Designing a minibinder against Blastocystis hominis TAF10

The surface covered by the binder was a largely helical stretch of Transcription initiation factor TFIID subunit 10 (TAF10) from Blastocystis hominis, lined with leucines, isoleucines and valines among polar and charged residues. The binder was an 81-residue helical protein. All structures and binding effects here were computed, not measured, and may be mistaken.

Target sequence: MQSSINPDEVRELLSNLKKITPTIPDEITKYLLQSVGCDITDESSIRLVSIAAQRYITELISKSVDYQKQRQLSESAKEKSGKSSEALLLQDLQNALHDM

Starting binder: MSSREEIARVLAEAFRKEIRKEAEEIRAIAEEGGGREAEELAERLLLRLSGLSPEEFSKLDFDPSESPVFRDFIAELREQA

Computed backbone of the complex, before any changes:
Amino acid sequence: MQSSINPDEVRELLSNLKKITPTIPDEITKYLLQSVGCDITDESSIRLVSIAAQRYITELISKSVDYQKQRQLSESAKEKSGKSSEALLLQDLQNALHDM
Amino acid sequence: MSSREEIARVLAEAFRKEIRKEAEEIRAIAEEGGGREAEELAERLLLRLSGLSPEEFSKLDFDPSESPVFRDFIAELREQA
Repeated sequence: MQSSINPDEVRELLSNLKKITPTIPDEITKYLLQSVGCDITDESSIRLVSIAAQRYITELISKSVDYQKQRQLSESAKEKSGKSSEALLLQDLQNALHDM
Repeated sequence: MSSREEIARVLAEAFRKEIRKEAEEIRAIAEEGGGREAEELAERLLLRLSGLSPEEFSKLDFDPSESPVFRDFIAELREQA
């Protein structure tokens, strides 16, 4: 899929991102960027990286939950009791990582 | 053995790899120059969000109190810092 991004949409996104407090703290993001040799000082760029990485992790968790749900349905069908593991397992996360 | 700690460590490693990927993109943008680094990163973000529903896009403002897994991940990142 190819899309063309309107410059006004980019400016609006940048403005809106300054108003959002990302769940991943910008100081952690800046620290990790510095640890791999990327020494940026622009707050907007750091915020964008925090948001992009938060999106990646959120999607990874969401896919893990999808695998958890599929596993629980399969386990219920097998055991008839419906008392399958409800906790997210490492295998659910590993399956999600494989898809990404 | 599967545990909440192991899941948090795997998430933290995945995050570090994603940060490394973003750092490579930032370096490429900086080599081009022009002072448009934030705008170019925003354009790449919008392209990556292409195809997301409005519900998926709203998750960018995610509240970690609603996800124990995400909260454990953040705690792991702070511990490693």

Each mutant was built on, and compared with, the best design so far, called the baseline. Residues belong to the binder unless marked as the target's.

1. S50G removed the side chain of a loop serine that had no lasting contact with the target. Here the mutation raised predicted binding, and it joined the baseline. The glycine made no lasting contact either, but P54, F57 and F62 gained target L13, I51 and T58, respectively, while L60 lost its hydrogen bond to target Q54 and its contact with target R55. Glycine allows backbone angles that other residues resist, so it may have let the following segment settle differently.

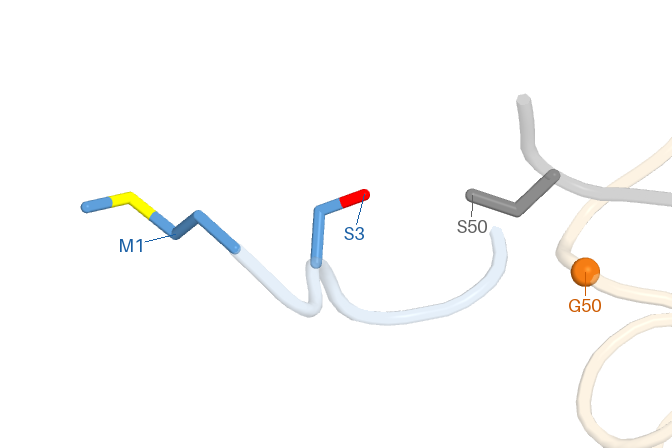
S50G near target M1 and S3, with the old side chain in gray, the new one in orange and target residues in blue. Here and below, any dashes link polar atoms that lie close in one sampled model; the text goes by what most predictions agree on, which may be fewer bonds.

2. L77Y replaced a helix 4 leucine that rested against target I28. The prediction for this variant was that it bound far worse. The tyrosine met target L32 instead, and V69 and F73 lost target I61 and I24. The bulky, rigid ring probably shifted helix 4 out of place.

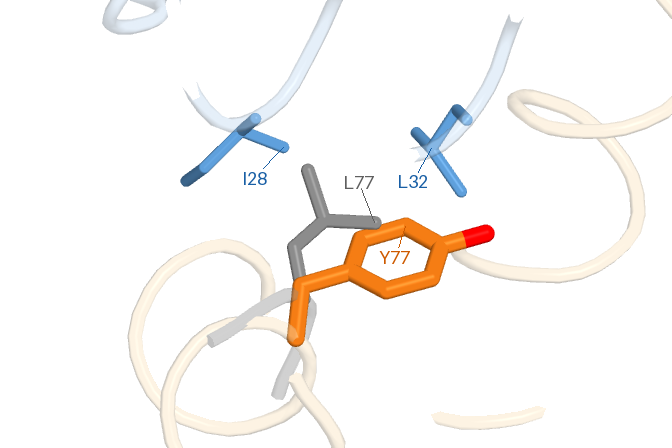
L77Y with target I28 and L32.

3. L77M changed the same leucine beside target I28. Carrying it, the binder was predicted to be no different from the baseline, which kept leucine. Methionine held target I28 and also reached L32. Contact with target L32 was thus tolerable, and a flexible chain apparently fitted where the ring had not.

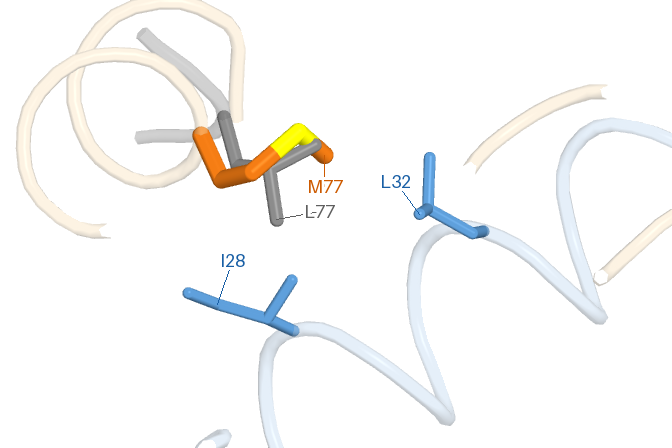
L77M with target I28 and L32.

4. E39R+L49R replaced a helix 2 glutamate lying against target L14 and a loop leucine that grazed target A52. Set against the target, this mutant showed a loss in predicted affinity. R39 only brushed target V10 and L14, R49 still grazed target A52, and L46 lost target V10. Added positive charge near hydrophobic surface may have been unfavorable, though neither mutation was tested alone.

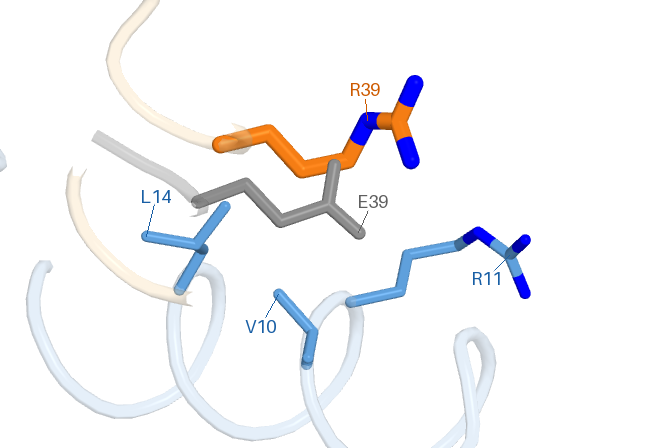
E39R with target V10, R11 and L14.

5. R16K+F62Y altered a helix 1 arginine touching target L32 and a loop phenylalanine touching target T58. The pair yielded a binder computed to be equivalent to the baseline and was not kept. Lysine preserved the contact, plausibly through its similar hydrocarbon stem. Y62 had no persistent partner, suggesting that the contact with target T58 mattered little.

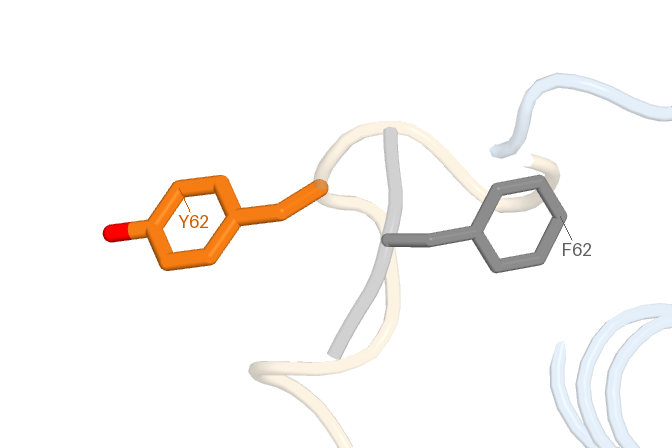
F62Y, with the old binder overlaid on the new pose and no target residue near enough to draw.

6. R16M+A38M changed that arginine at target L32 and a helix 2 alanine lightly touching target L14, D42, S45 and L48. Here the mutations lowered predicted binding. M16 retained target L32, M38 pressed against target L14 and S44, and E39 gained a salt bridge to target R11. The added contacts did not explain the loss, though methionine may have crowded a space suited to alanine.

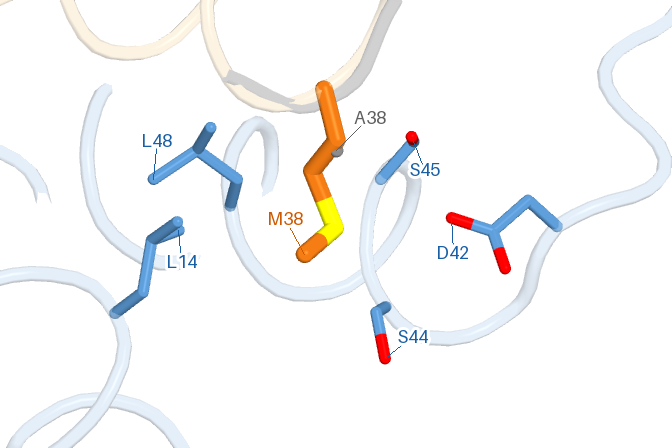
A38M among target L14, D42, S44, S45 and L48.

7. A30F+E37L replaced a helix 1 alanine with no regular target contact and a helix 2 glutamate that skimmed target S45. In the model, this variant bound better, and both mutations entered the baseline. F30 and L37 both met target I40, L37 also sat against target S45, and the backbone of A38 hydrogen-bonded to that serine. Covering an isoleucine with hydrophobic side chains probably helped, but the credit could not be divided.

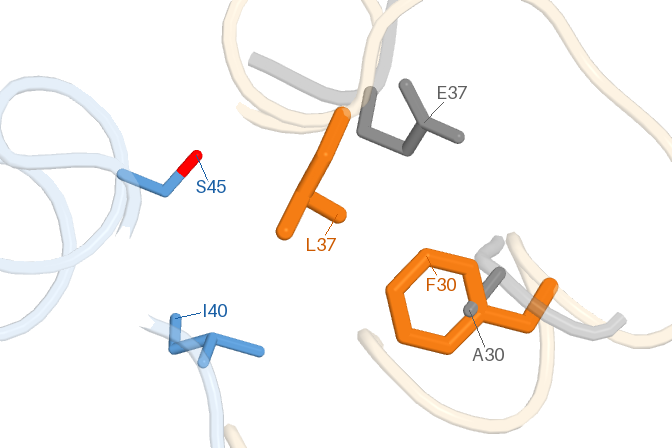
E37L and A30F with target I40 and S45.

8. I19V+F62N shortened a helix 1 isoleucine nestled against target L32 and L33 and replaced the phenylalanine at target T58. With these mutations, predicted binding matched the baseline, which stood. Valine kept both leucines and added target V49, while N62 merely grazed target T23. A smaller branched hydrophobe seemed adequate at 19, and the ring at 62 again looked dispensable.

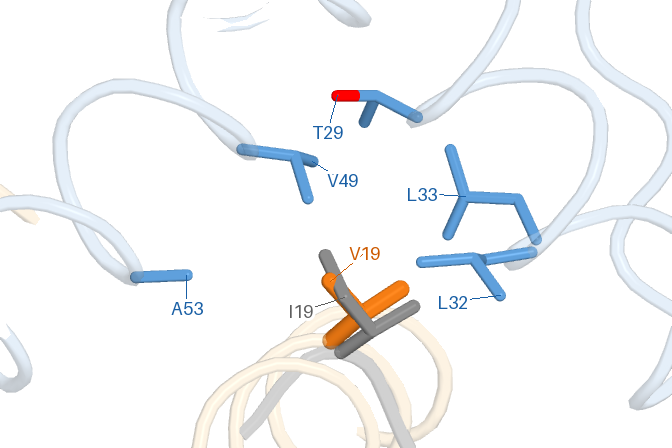
I19V among target T29, L32, L33, V49 and A53.

9. E22M replaced a helix 1 glutamate lying against target V49. The mutant showed no change in computed affinity and was set aside. Methionine touched the same valine, so the glutamate's hydrocarbon portion may already have supplied what this spot needed.

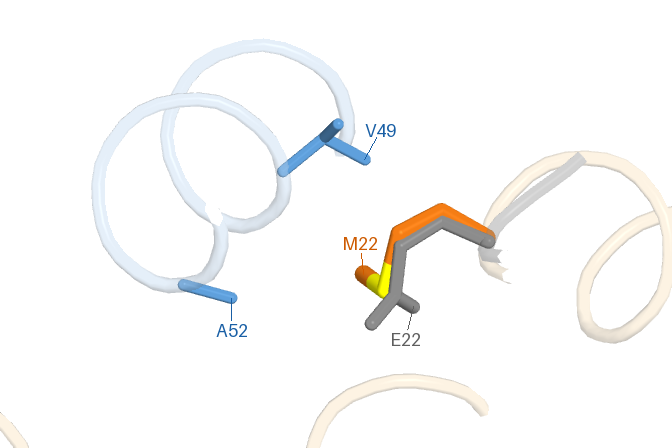
E22M with target V49 and A52.

10. L37I+R78E changed the leucine on target I40 and S45 and a helix 4 arginine that brushed target P25 and I28. The resulting binder was predicted to equal the baseline, so neither mutation was retained. I37 only skimmed target S45, while E78 met target I28 and E39 met target L14. These shifts may have offset one another, or each may have mattered little.

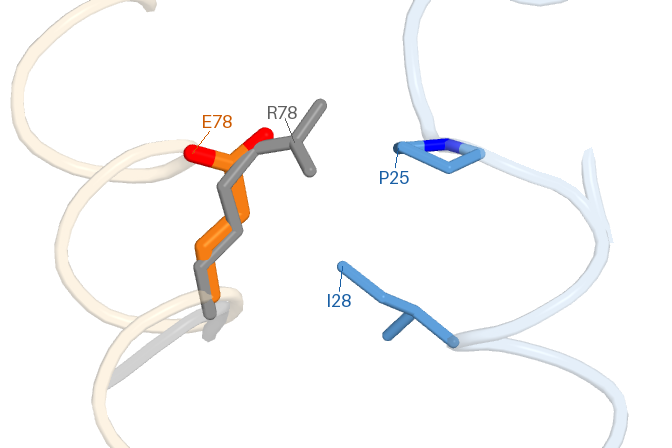
R78E with target P25 and I28.

11. I7S+A38I replaced a helix 1 isoleucine set among target L88, L89, L90 and L93, and the alanine whose backbone bonded to target S45. Here the pair lowered predicted binding. Serine made only faint contact with the leucine cluster. I38 met target L14 and D42, but F30 and L37 lost target I40. Either uncovering the leucines or crowding position 38 could have been responsible.

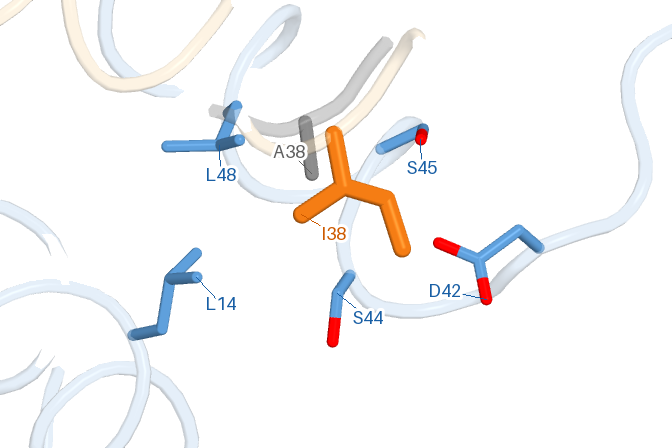
A38I among target L14, D42, S44, S45 and L48.

12. E18R+S58V changed a helix 1 glutamate against target A53 and Y56 and a helix 3 serine that grazed target I20. This variant was predicted to bind better, and both mutations were carried forward. R18 kept the same partners, V58 lay against target N16, and the backbone of P54 hydrogen-bonded to that asparagine. Valine may have seated helix 3 more snugly, and arginine can pair well with an aromatic ring, but neither effect was isolated.

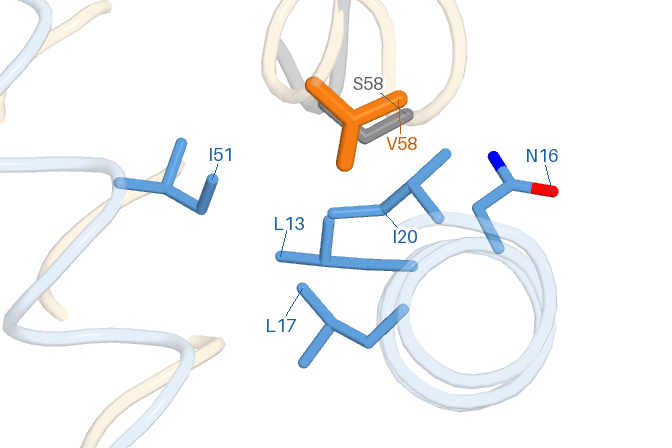
S58V with target L13, N16, L17, I20 and I51.

13. L37S+P54Y replaced the leucine on target I40 and S45 and a helix 3 proline that touched target E9, E12 and L13 and bonded to target N16. Carrying both, the binder was predicted to be weaker than the baseline. S37 lost hold of the target, while Y54 met target L13, N16 and I20 without the hydrogen bond. The loss of hydrophobic bulk at 37 was a plausible cause, though the large tyrosine may have contributed.

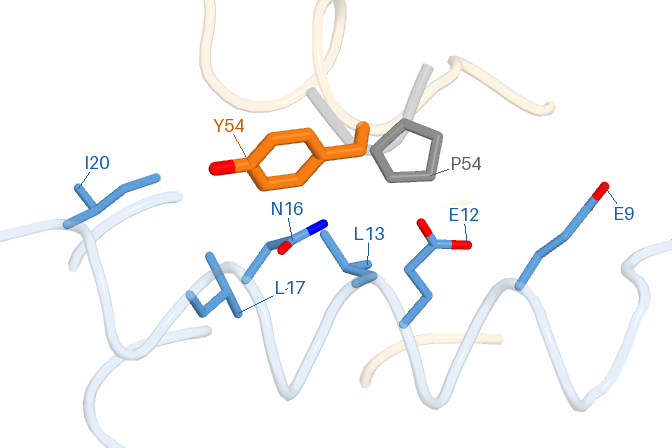
P54Y with target E9, E12, L13, N16, L17 and I20.

14. E56K+L60F changed a helix 3 glutamate whose backbone bonded to target R55 and a loop leucine against target Q54. The mutant showed no change in predicted affinity, and the baseline remained. K56 kept the bond, as suits an interaction made by the main chain. F60 spread over target Q54, R55 and T58, but covering more of this polar surface apparently added little.

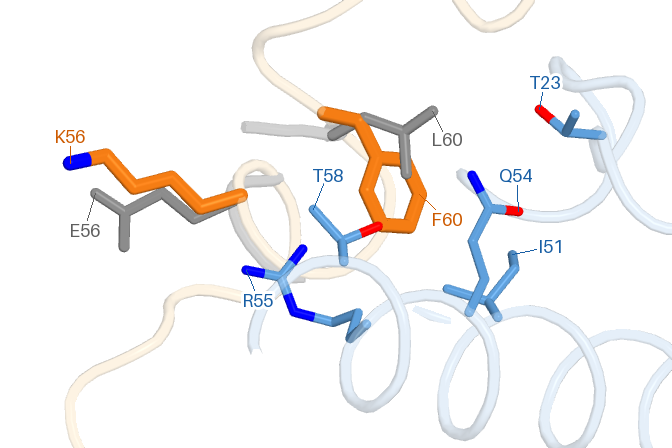
L60F and E56K with target T23, I51, Q54, R55 and T58.

15. P54L+D61G replaced the proline at target E9, E12, L13 and N16 and a loop aspartate with no lasting partner. The pair gave a binder modelled as equivalent to the baseline and was dropped. L54 reached target L13, N16, L17, I20 and I51, while G61 stayed clear. L45 lost target L48 and A52, and E56 lost its bond to target R55, perhaps cancelling any benefit.

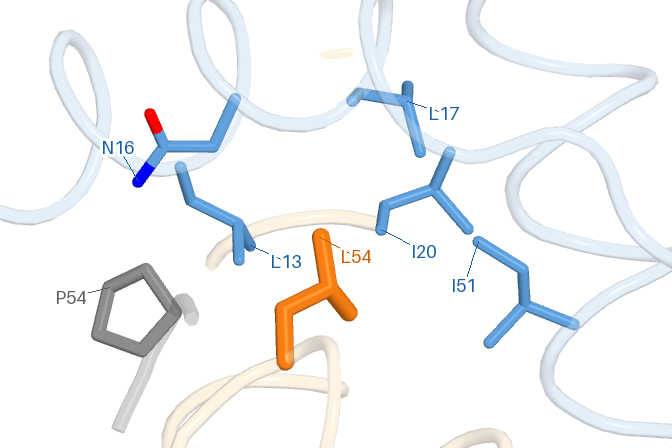
P54L with target L13, N16, L17, I20 and I51, the old binder overlaid on the new pose.

16. L47I+I74T changed a helix 2 leucine touching target S3 and I5 and a helix 4 isoleucine touching target I24. Here predicted binding held steady, and the baseline was kept. I47 retained target I5 and T74 retained target I24, probably because both still offered branched side chains with nonpolar surface.

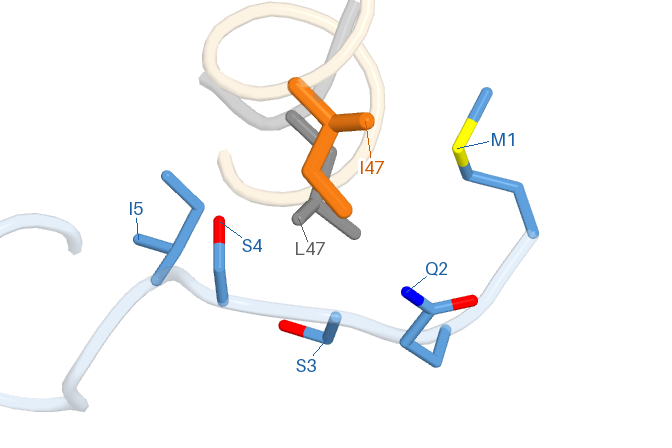
L47I with target M1, Q2, S3, S4 and I5.

The best design was mutant 12, carrying E18R+A30F+E37L+S50G+S58V. It was predicted to bind far better than the starting binder, with a confidently modelled interface.

Final binder: MSSREEIARVLAEAFRKRIRKEAEEIRAIFEEGGGRLAEELAERLLLRLGGLSPEEFVKLDFDPSESPVFRDFIAELREQA

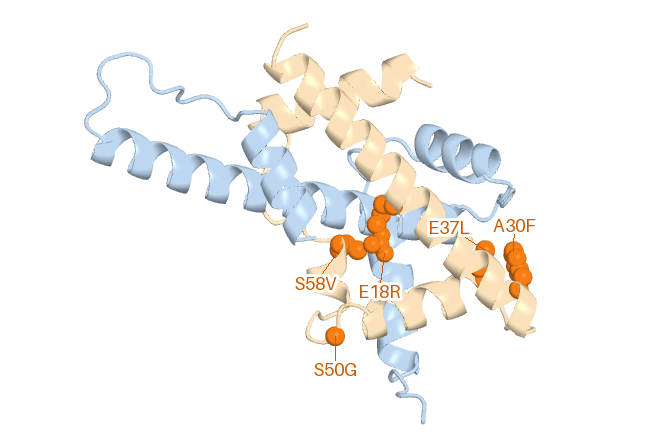
The final complex, with the target in pale blue, the binder in pale orange and side chains that differ from the start as orange spheres.

The predictions favored a broad hydrophobic interface. I7, V10 and L11 covered the region around target L93, F15 and I19 met target L32, L41 and L45 met target L48, and F70 and F73 met target I24 and I57. Most of these were never mutated, so their importance was inferred from contacts. The favored additions were hydrophobic residues at 30 and 37 near target I40, glycine at 50, and R18 together with V58. Backbone hydrogen bonds to target N16, S45 and R55 completed the interface.

The predictions argued most strongly against tyrosine at 77, where leucine or methionine fitted. Less certainly, because the mutations came in pairs, they disfavored larger side chains at 38, serine at 7 or 37, and arginines at 39 and 49. Extra contacts alone did not reliably improve predicted binding.